Mutating a minibinder against a Txe/YoeB family toxin

The target is a Txe/YoeB family addiction module toxin from an uncultured Succinatimonas species, possibly one domain of the full protein.

Target sequence: MMKIWSPKAWKDYENWIDTDIKTVKRINKLLKDIERCAPGSPTVGKAEKLKYSNQGLLSIRIDKKNRLIYRIEQEGLYIISCCGHYD

Starting binder, a helical miniprotein of 91 residues: METRSEIVARRLREALARYGLPSTRQAARSLRTDLFLILFDAEDDGATPAEAERAFDRFYRAFRRTKGDREEKERVDRAVRRARRVIRRAR

Backbone model:
């Protein structure tokens, strides 16, 4: 599955590469798990829809402080953010 | 029977073949992500630094002979060099 990174998400990811490789491994595992889910099915077990978006954005926990924000489209997996916590 | 360095080199080539040479920054980022995945999996499976370096050498021998747009080939080179630096530093 093609991975399409927003400017913020790519900066977050590159920063994790420079500062915390364990977080990179966690993100990569989540991306692999998302790729294994069937199109149109619920994603990895703890993914949640963001209430304030009409674009079908999903949130899944990376760790206590950080969430992966993404959406799935036909052309690929759009990664919106991989650093920070949303309420 | 394939050695570990041969397996890793093959997986690196397969990642490139899945999407072709990256014509955009997004394609290069997707490739780079897949390279990290392959190399971290290899490390978790017990690949030594020497095995990783041999895998890079095998990959580059084949990749240098690949025909294609110079700029797209340069994107691959940068992606692989970045992944190589990250793996070396993580040690």
């Amino acid at each position: 599955m093609m991975k399409i990174w927003s400017p913020k998400a790519w900066k977050d990811y590159e920063n994790w590469i420079d500062t915390d490789i364990k977080t990179v491994k966690r993100i990569n595992k989540l991306l692999k798990d998302i790729e294994r889910c069937a199109p149109g099915s619920p994603t990895v077990g703890k993914a949640e829809k963001l209430k304030y978006s009409n674009q079908g954005l999903l949130s899944i926990r990376i760790d206590k402080k950080n969430r992966l924000i993404y959406r799935i489209e036909q052309e690929g997996l759009y990664i919106i953010s991989c650093c920070g916590h949303y309420d | 029977m394939e050695t570990r360095s041969e397996i890793v080199a093959r997986r690196l080539r397969e990642a490139l073949a899945r999407y072709g040479l990256p014509s955009t920054r997004q394609a290069a980022r997707s490739l780079r992500t897949d390279l990290f995945l392959i190399l971290f999996d290899a490390e978790d499976d017990g690949a030594t630094p020497a095995e990783a370096e041999r895998a890079f050498d095998r990959f580059y021998r084949a990749f240098r002979r690949t025909k294609g747009d110079r700029e797209e080939k340069e994107r691959v080179d940068r992606a692989v060099r970045r992944a190589r630096r990250v793996i070396r530093r993580a040690r």

The site covers the target's N-terminal strand, Lys3 to Trp5, and a helical surface from Trp10 to Lys32 that mixes aromatic, aliphatic and charged side chains. All structures and binding effects described here are computed, and none has been measured. Each trial mutates the parent, meaning the best binder so far, and is compared with it.

1. Binder Pro22 lies in the loop between helices 1 and 2, with no lasting target contact. What does Pro22Ala do? Prediction: The variant is expected to be a much weaker binder, and the parent stays. No reliable complex emerges. Contacts do not explain this, but proline's rigidity may help position helix 2.

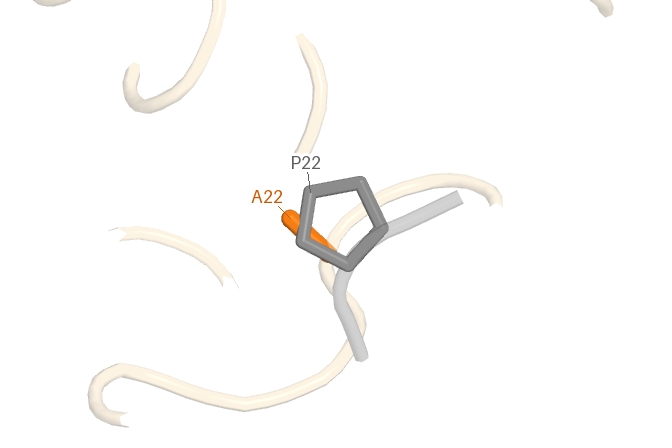
Pro22Ala, with no target residue close enough to draw; close-ups show old side chains in gray, new ones in orange and target residues in blue. These views use one predicted model apiece and draw its polar contacts as dashes; the text counts only contacts that most of the models share.

2. Arg32, on binder helix 2, rests against target Trp10 and forms a salt bridge with Glu14. How does Arg32Val fare? Prediction: Predicted affinity falls, so Arg32 stays. Valine still touches Trp10 but has no charge to pair with Glu14, which probably accounts for the loss.

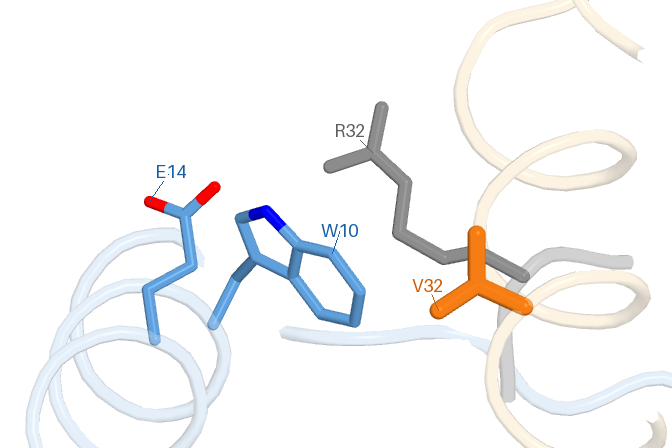
Arg32Val with target Trp10 and Glu14.

3. Gln26, early in helix 2, packs against target Ile4 and hydrogen-bonds to the backbone of Trp5. What follows from Gln26Phe? Prediction: The mutation is predicted to be deleterious and is dropped. Phenylalanine only grazes Trp5. Its ring cannot replace the amide's hydrogen bond, which this strand seems to favor.

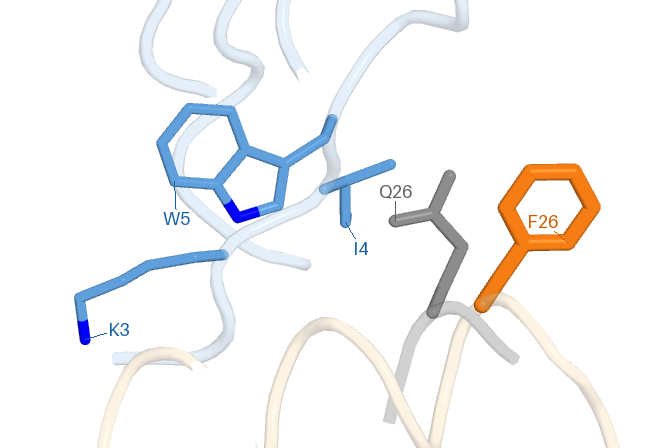
Gln26Phe with target Lys3, Ile4 and Trp5.

4. Thr33, in helix 2, lies against target Lys3 and Trp5. What is the effect of Thr33Ile? Prediction: Predicted binding is weaker, and threonine is kept. Isoleucine touches target Trp5, Trp10 and Tyr13, while binder Arg32 loses its packing on Trp10. The extra bulk may disturb its neighbors, though the contacts give no clear explanation.

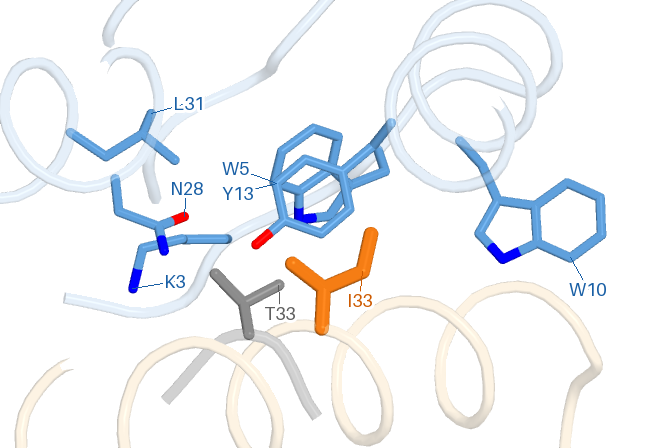
Thr33Ile with target Lys3, Trp5, Trp10, Tyr13, Asn28 and Leu31.

5. Thr33 touches target Lys3 and Trp5. On binder helix 4, Glu74 has no steady contact, while Arg89 bonds to the target's Ile17 backbone and pairs with Asp18. What about Thr33Arg+Glu74Arg+Arg89Lys? Prediction: The variant is predicted to bind far worse and is discarded. It has no dependable pose. Arginine may be too large for position 33, but the mutations cannot be judged separately.

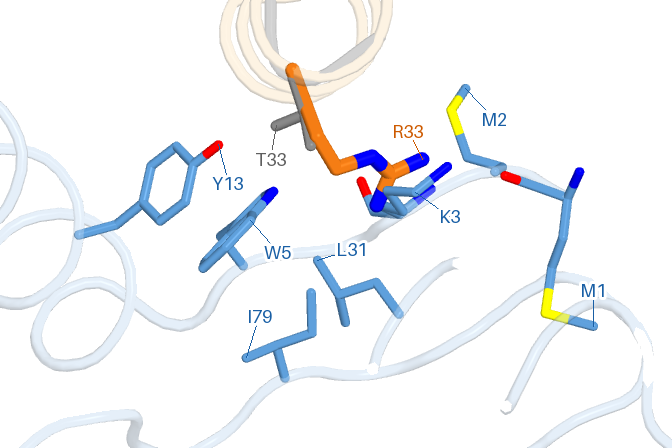
Thr33Arg laid onto the parent's pose, with nearby target residues including Lys3, Trp5 and Tyr13.

6. On helix 2, Ser30 bonds to the target's Lys3 backbone and Phe40 packs against Ile21 and Lys25. Binder Arg89 holds target Ile17 and Asp18. How does Ser30Leu+Phe40Glu+Arg89Leu compare? Prediction: Predicted affinity falls sharply, and the parent remains. The complex cannot be modelled with confidence. Two polar side chains become hydrophobic and a packing ring becomes charged, and any of these could contribute.

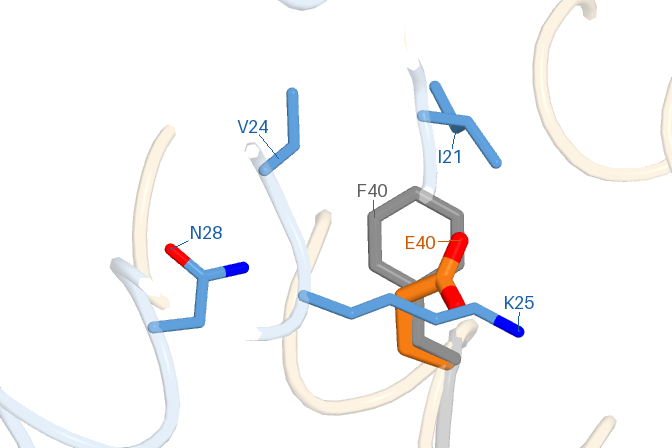
Phe40Glu laid onto the parent's pose, with target Ile21, Val24, Lys25 and Asn28.

7. Arg82, on helix 4, forms salt bridges with target Glu14 and Asp18. What does Arg82Met do? Prediction: It is expected to give a weaker binder, so arginine stays. Methionine makes no lasting contact. It is long but uncharged, suggesting that this acidic patch favors a positive partner.

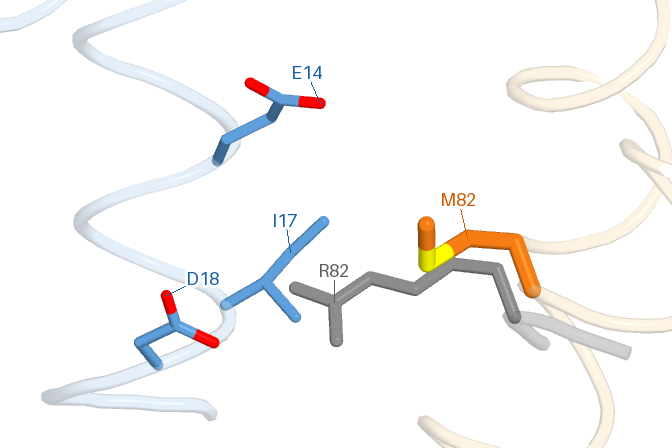
Arg82Met with target Glu14, Ile17 and Asp18.

8. On helix 2, Ser30 bonds to the target's Lys3 backbone and Phe36 packs against Tyr13 and Ile17. Ala90, ending binder helix 4, has no steady contact. What comes of Ser30Asn+Phe36Leu+Ala90Leu? Prediction: Predicted binding is stronger, and this variant becomes the parent. Asn30 keeps the backbone bond and adds a hydrogen bond to target Trp5. Leu36 only brushes the target helix, and Leu90 reaches target Ile21. The added bond and packing are plausible causes, but no single mutation can be credited.

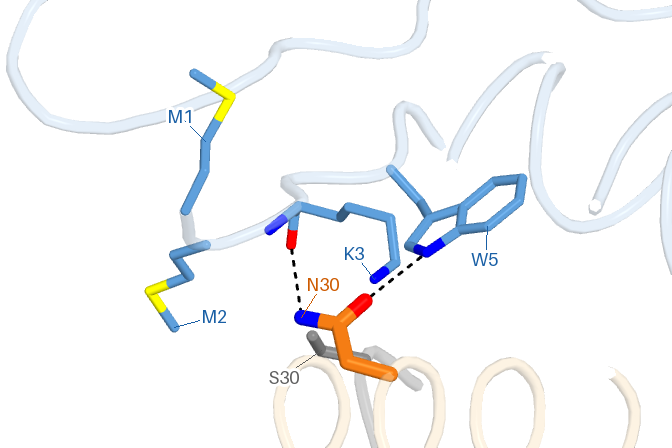
Ser30Asn with target Met1, Met2, Lys3 and Trp5.

9. Glu43, late in helix 2, pairs with target Lys25. How does Glu43Tyr fare? Prediction: The mutation is predicted to be neutral and is not adopted. Tyrosine finds no steady contact, so this salt bridge seems to contribute little, perhaps because water competes for the charges.

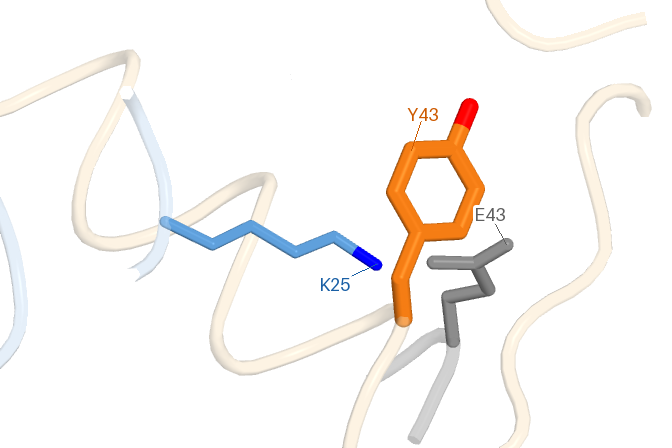
Glu43Tyr with target Lys25.

10. Binder Gln26 now packs against target Ile4 and Trp5 and still bonds to the Trp5 backbone. What happens with Gln26Tyr? Prediction: The variant is expected to be a much weaker binder, and glutamine stays. Tyrosine makes no lasting contact, and binder Asn30 shifts its backbone bond from target Lys3 to Trp5. As with phenylalanine, a ring appears to fit poorly against this strand.

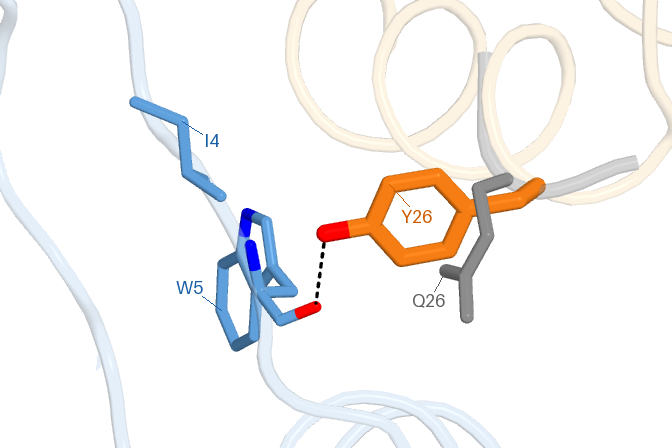
Gln26Tyr with target Ile4 and Trp5, the parent laid onto the new pose.

11. Arg29, on helix 2, packs against target Trp5 and Trp10. What is the effect of Arg29Asp? Prediction: Predicted affinity drops steeply, so the parent is kept. No convincing pose is found. A long cationic side chain can lie favorably against tryptophan rings, which short, negative aspartate probably cannot do.

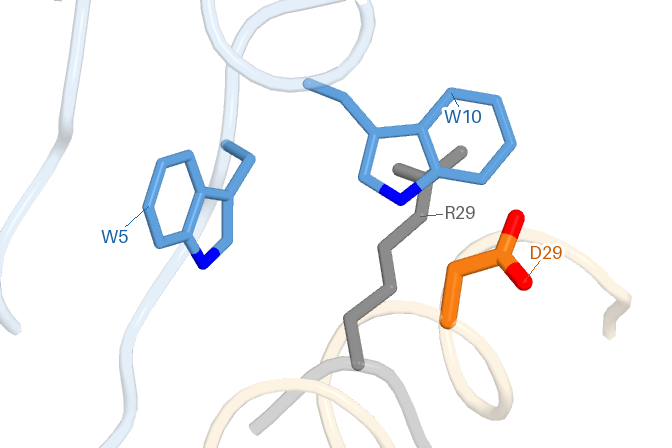
Arg29Asp with target Trp5 and Trp10.

12. Leu37, on helix 2, touches target Asn28 and Lys32. What does Leu37Val do? Prediction: The variant is predicted to bind better and becomes the parent. Valine touches only Asn28, and binder Leu36 settles against target Ile17, although binder Asp41 loses its salt bridge to target Lys32. A smaller side chain may let the helices fit more snugly.

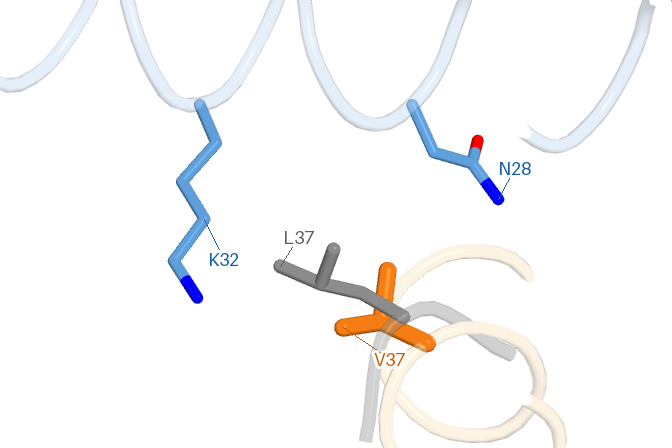
Leu37Val with target Asn28 and Lys32.

13. Binder Arg18, on helix 1, has no steady target contact. How does Arg18Gln compare? Prediction: Predicted binding is about the same, and the parent stays. Glutamine makes no lasting contact either, consistent with a position outside the interface.

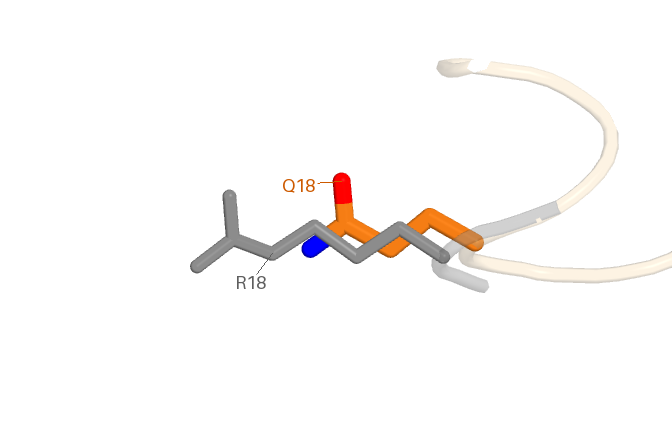
Arg18Gln, with no target residue close enough to draw.

14. Along helix 2, Arg29 lies against target Trp5 and Trp10, Asn30 bonds to Lys3 and Trp5, and Asp34 grazes Lys3. What follows from Arg29Lys+Asn30Leu+Asp34Ser? Prediction: The combination is predicted to be strongly deleterious and is dropped. The binder docks differently, with Lys29 pairing with target Asp18 and neither Leu30 nor Ser34 in steady contact. Together the mutations probably release the hold on the strand.

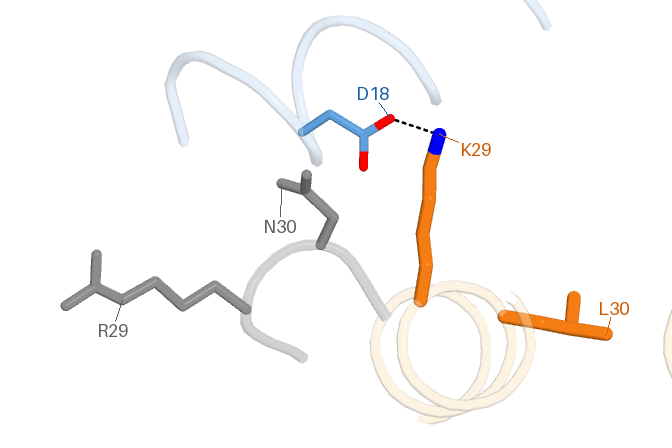
Arg29Lys and Asn30Leu with target Asp18, the parent laid onto the new pose.

15. Binder Arg32 still touches target Trp10 and pairs with Glu14. What about Arg32Lys? Prediction: Predicted affinity is essentially unchanged, so arginine is retained. Lysine preserves both interactions. Set beside the valine result, this suggests that reach and positive charge are what matter.

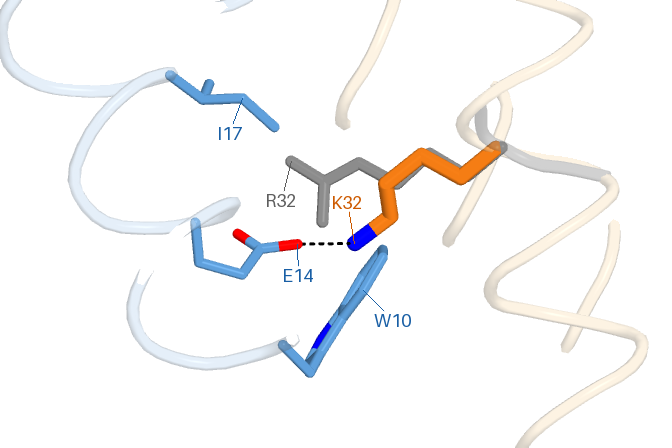
Arg32Lys with target Trp10, Glu14 and Ile17.

16. Phe40, on helix 2, packs against target Ile21 and Lys25. How does Phe40Tyr fare? Prediction: The variant is predicted to bind far worse, and phenylalanine stays. Tyrosine keeps both contacts and adds target Val24, so lost packing is no explanation. Its hydroxyl may be buried without a hydrogen-bond partner.

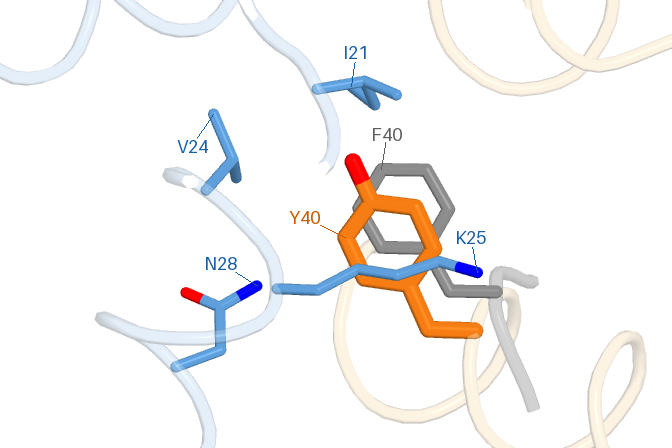
Phe40Tyr with target Ile21, Val24, Lys25 and Asn28.

17. On helix 2, Asp34 grazes target Lys3, Val37 touches Asn28, and Glu43 pairs with Lys25. What comes of Asp34Leu+Val37His+Glu43Lys? Prediction: Predicted binding is much weaker, and the parent remains. In a different pose, His37 meets target Trp5 and Trp10, Leu34 brushes Trp10, and Lys43 has no steady partner. Removing acids and adding lysine opposite target lysines may be unfavorable, as may the bulk at 37, but these effects are not separated.

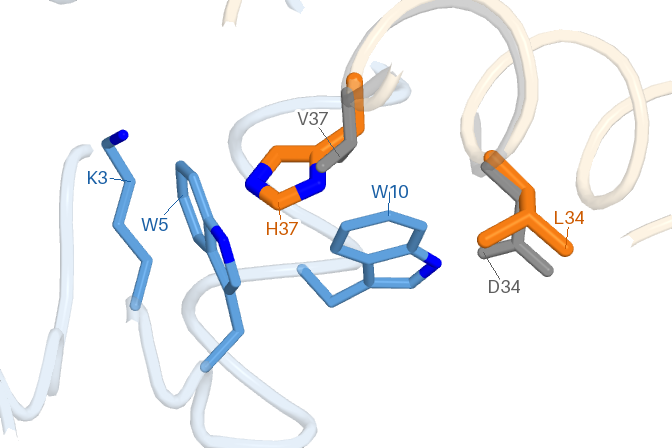
Val37His and Asp34Leu with target Lys3, Trp5 and Trp10, the parent laid onto the new pose.

18. Binder Val37 packs against target Asn28. What does Val37Thr do? Prediction: The mutation is predicted to be beneficial and is carried forward. Threonine hydrogen-bonds to Asn28, as does the backbone of binder Thr33, and binder Asp41 regains its salt bridge to target Lys32. Threonine likely suits this polar spot by adding a hydroxyl at about valine's size.

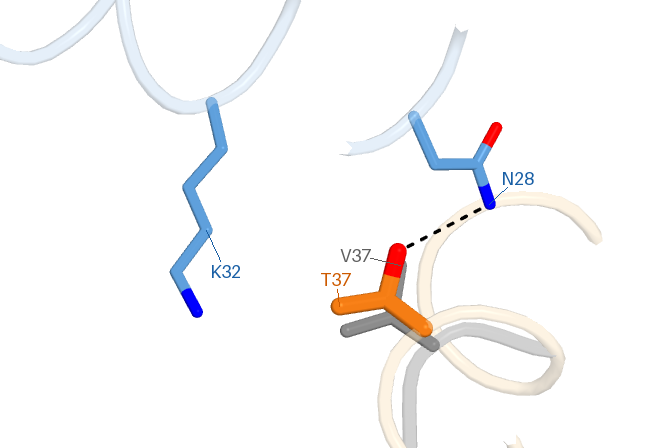
Val37Thr with target Asn28 and Lys32.

19. Val86, on helix 4, touches target Ile21. What is the effect of Val86Ile? Prediction: Predicted affinity stays about level, and valine is kept. Isoleucine also reaches target Ile17, but binder Leu36 loses that residue and Arg29 loses target Trp5. The gains and losses may cancel.

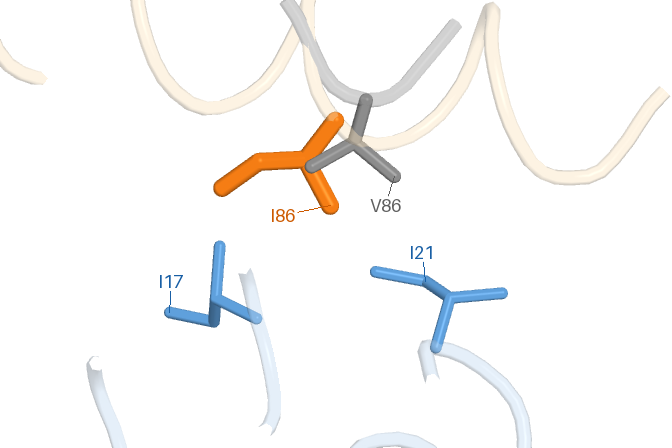
Val86Ile with target Ile17 and Ile21.

The best design comes from trial 18 and differs from the start by Ser30Asn+Phe36Leu+Leu37Thr+Ala90Leu. It is expected to be a much stronger binder than the starting design, and its interface is modelled with confidence.

Final binder: METRSEIVARRLREALARYGLPSTRQAARNLRTDLLTILFDAEDDGATPAEAERAFDRFYRAFRRTKGDREEKERVDRAVRRARRVIRRLR

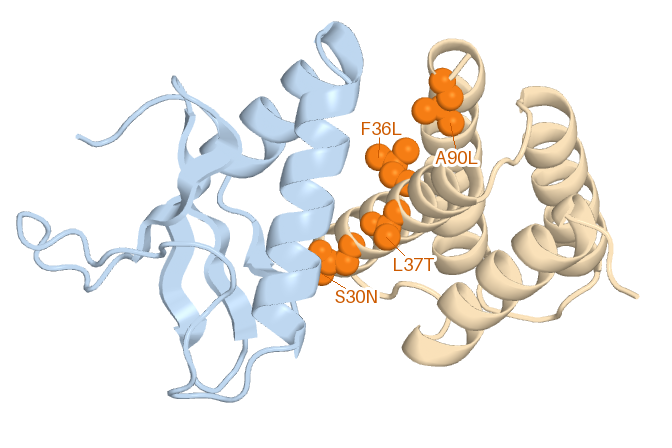
The final complex, with the target pale blue, the binder pale orange and side chains that differ from the start as orange spheres.

What does this target want from a binder? The predictions favor an interface carried mainly by helix 2. Against the target's strand, they favor hydrogen-bonding side chains: Gln26 for the Trp5 backbone and Asn30 for Lys3 and Trp5, though Asn30 was introduced only in combination. The target's tryptophans suit binder Arg29, and its Glu14 suits arginine or lysine at binder position 32.

Along the target helix, the predictions favor small, polar threonines at binder positions 33 and 37, near target Asn28. Binder Leu36 and Phe40 cover the hydrophobic stretch of target Tyr13, Ile17, Ile21 and Val24. Binder acids at 34, 41, 43 and 44 meet target lysines, although the pairing at 43 appears dispensable. Helix 4 adds valine or isoleucine at 86 and Arg89 beside target Asp18. Binder Arg82 is also worth keeping, even though its salt bridges are not steady in the final model.

The predictions argue against aromatic rings at binder position 26, aspartate at 29, losing the positive charge at 32 or 82, extra bulk at 33, tyrosine at 40, and replacing the loop's Pro22 with alanine.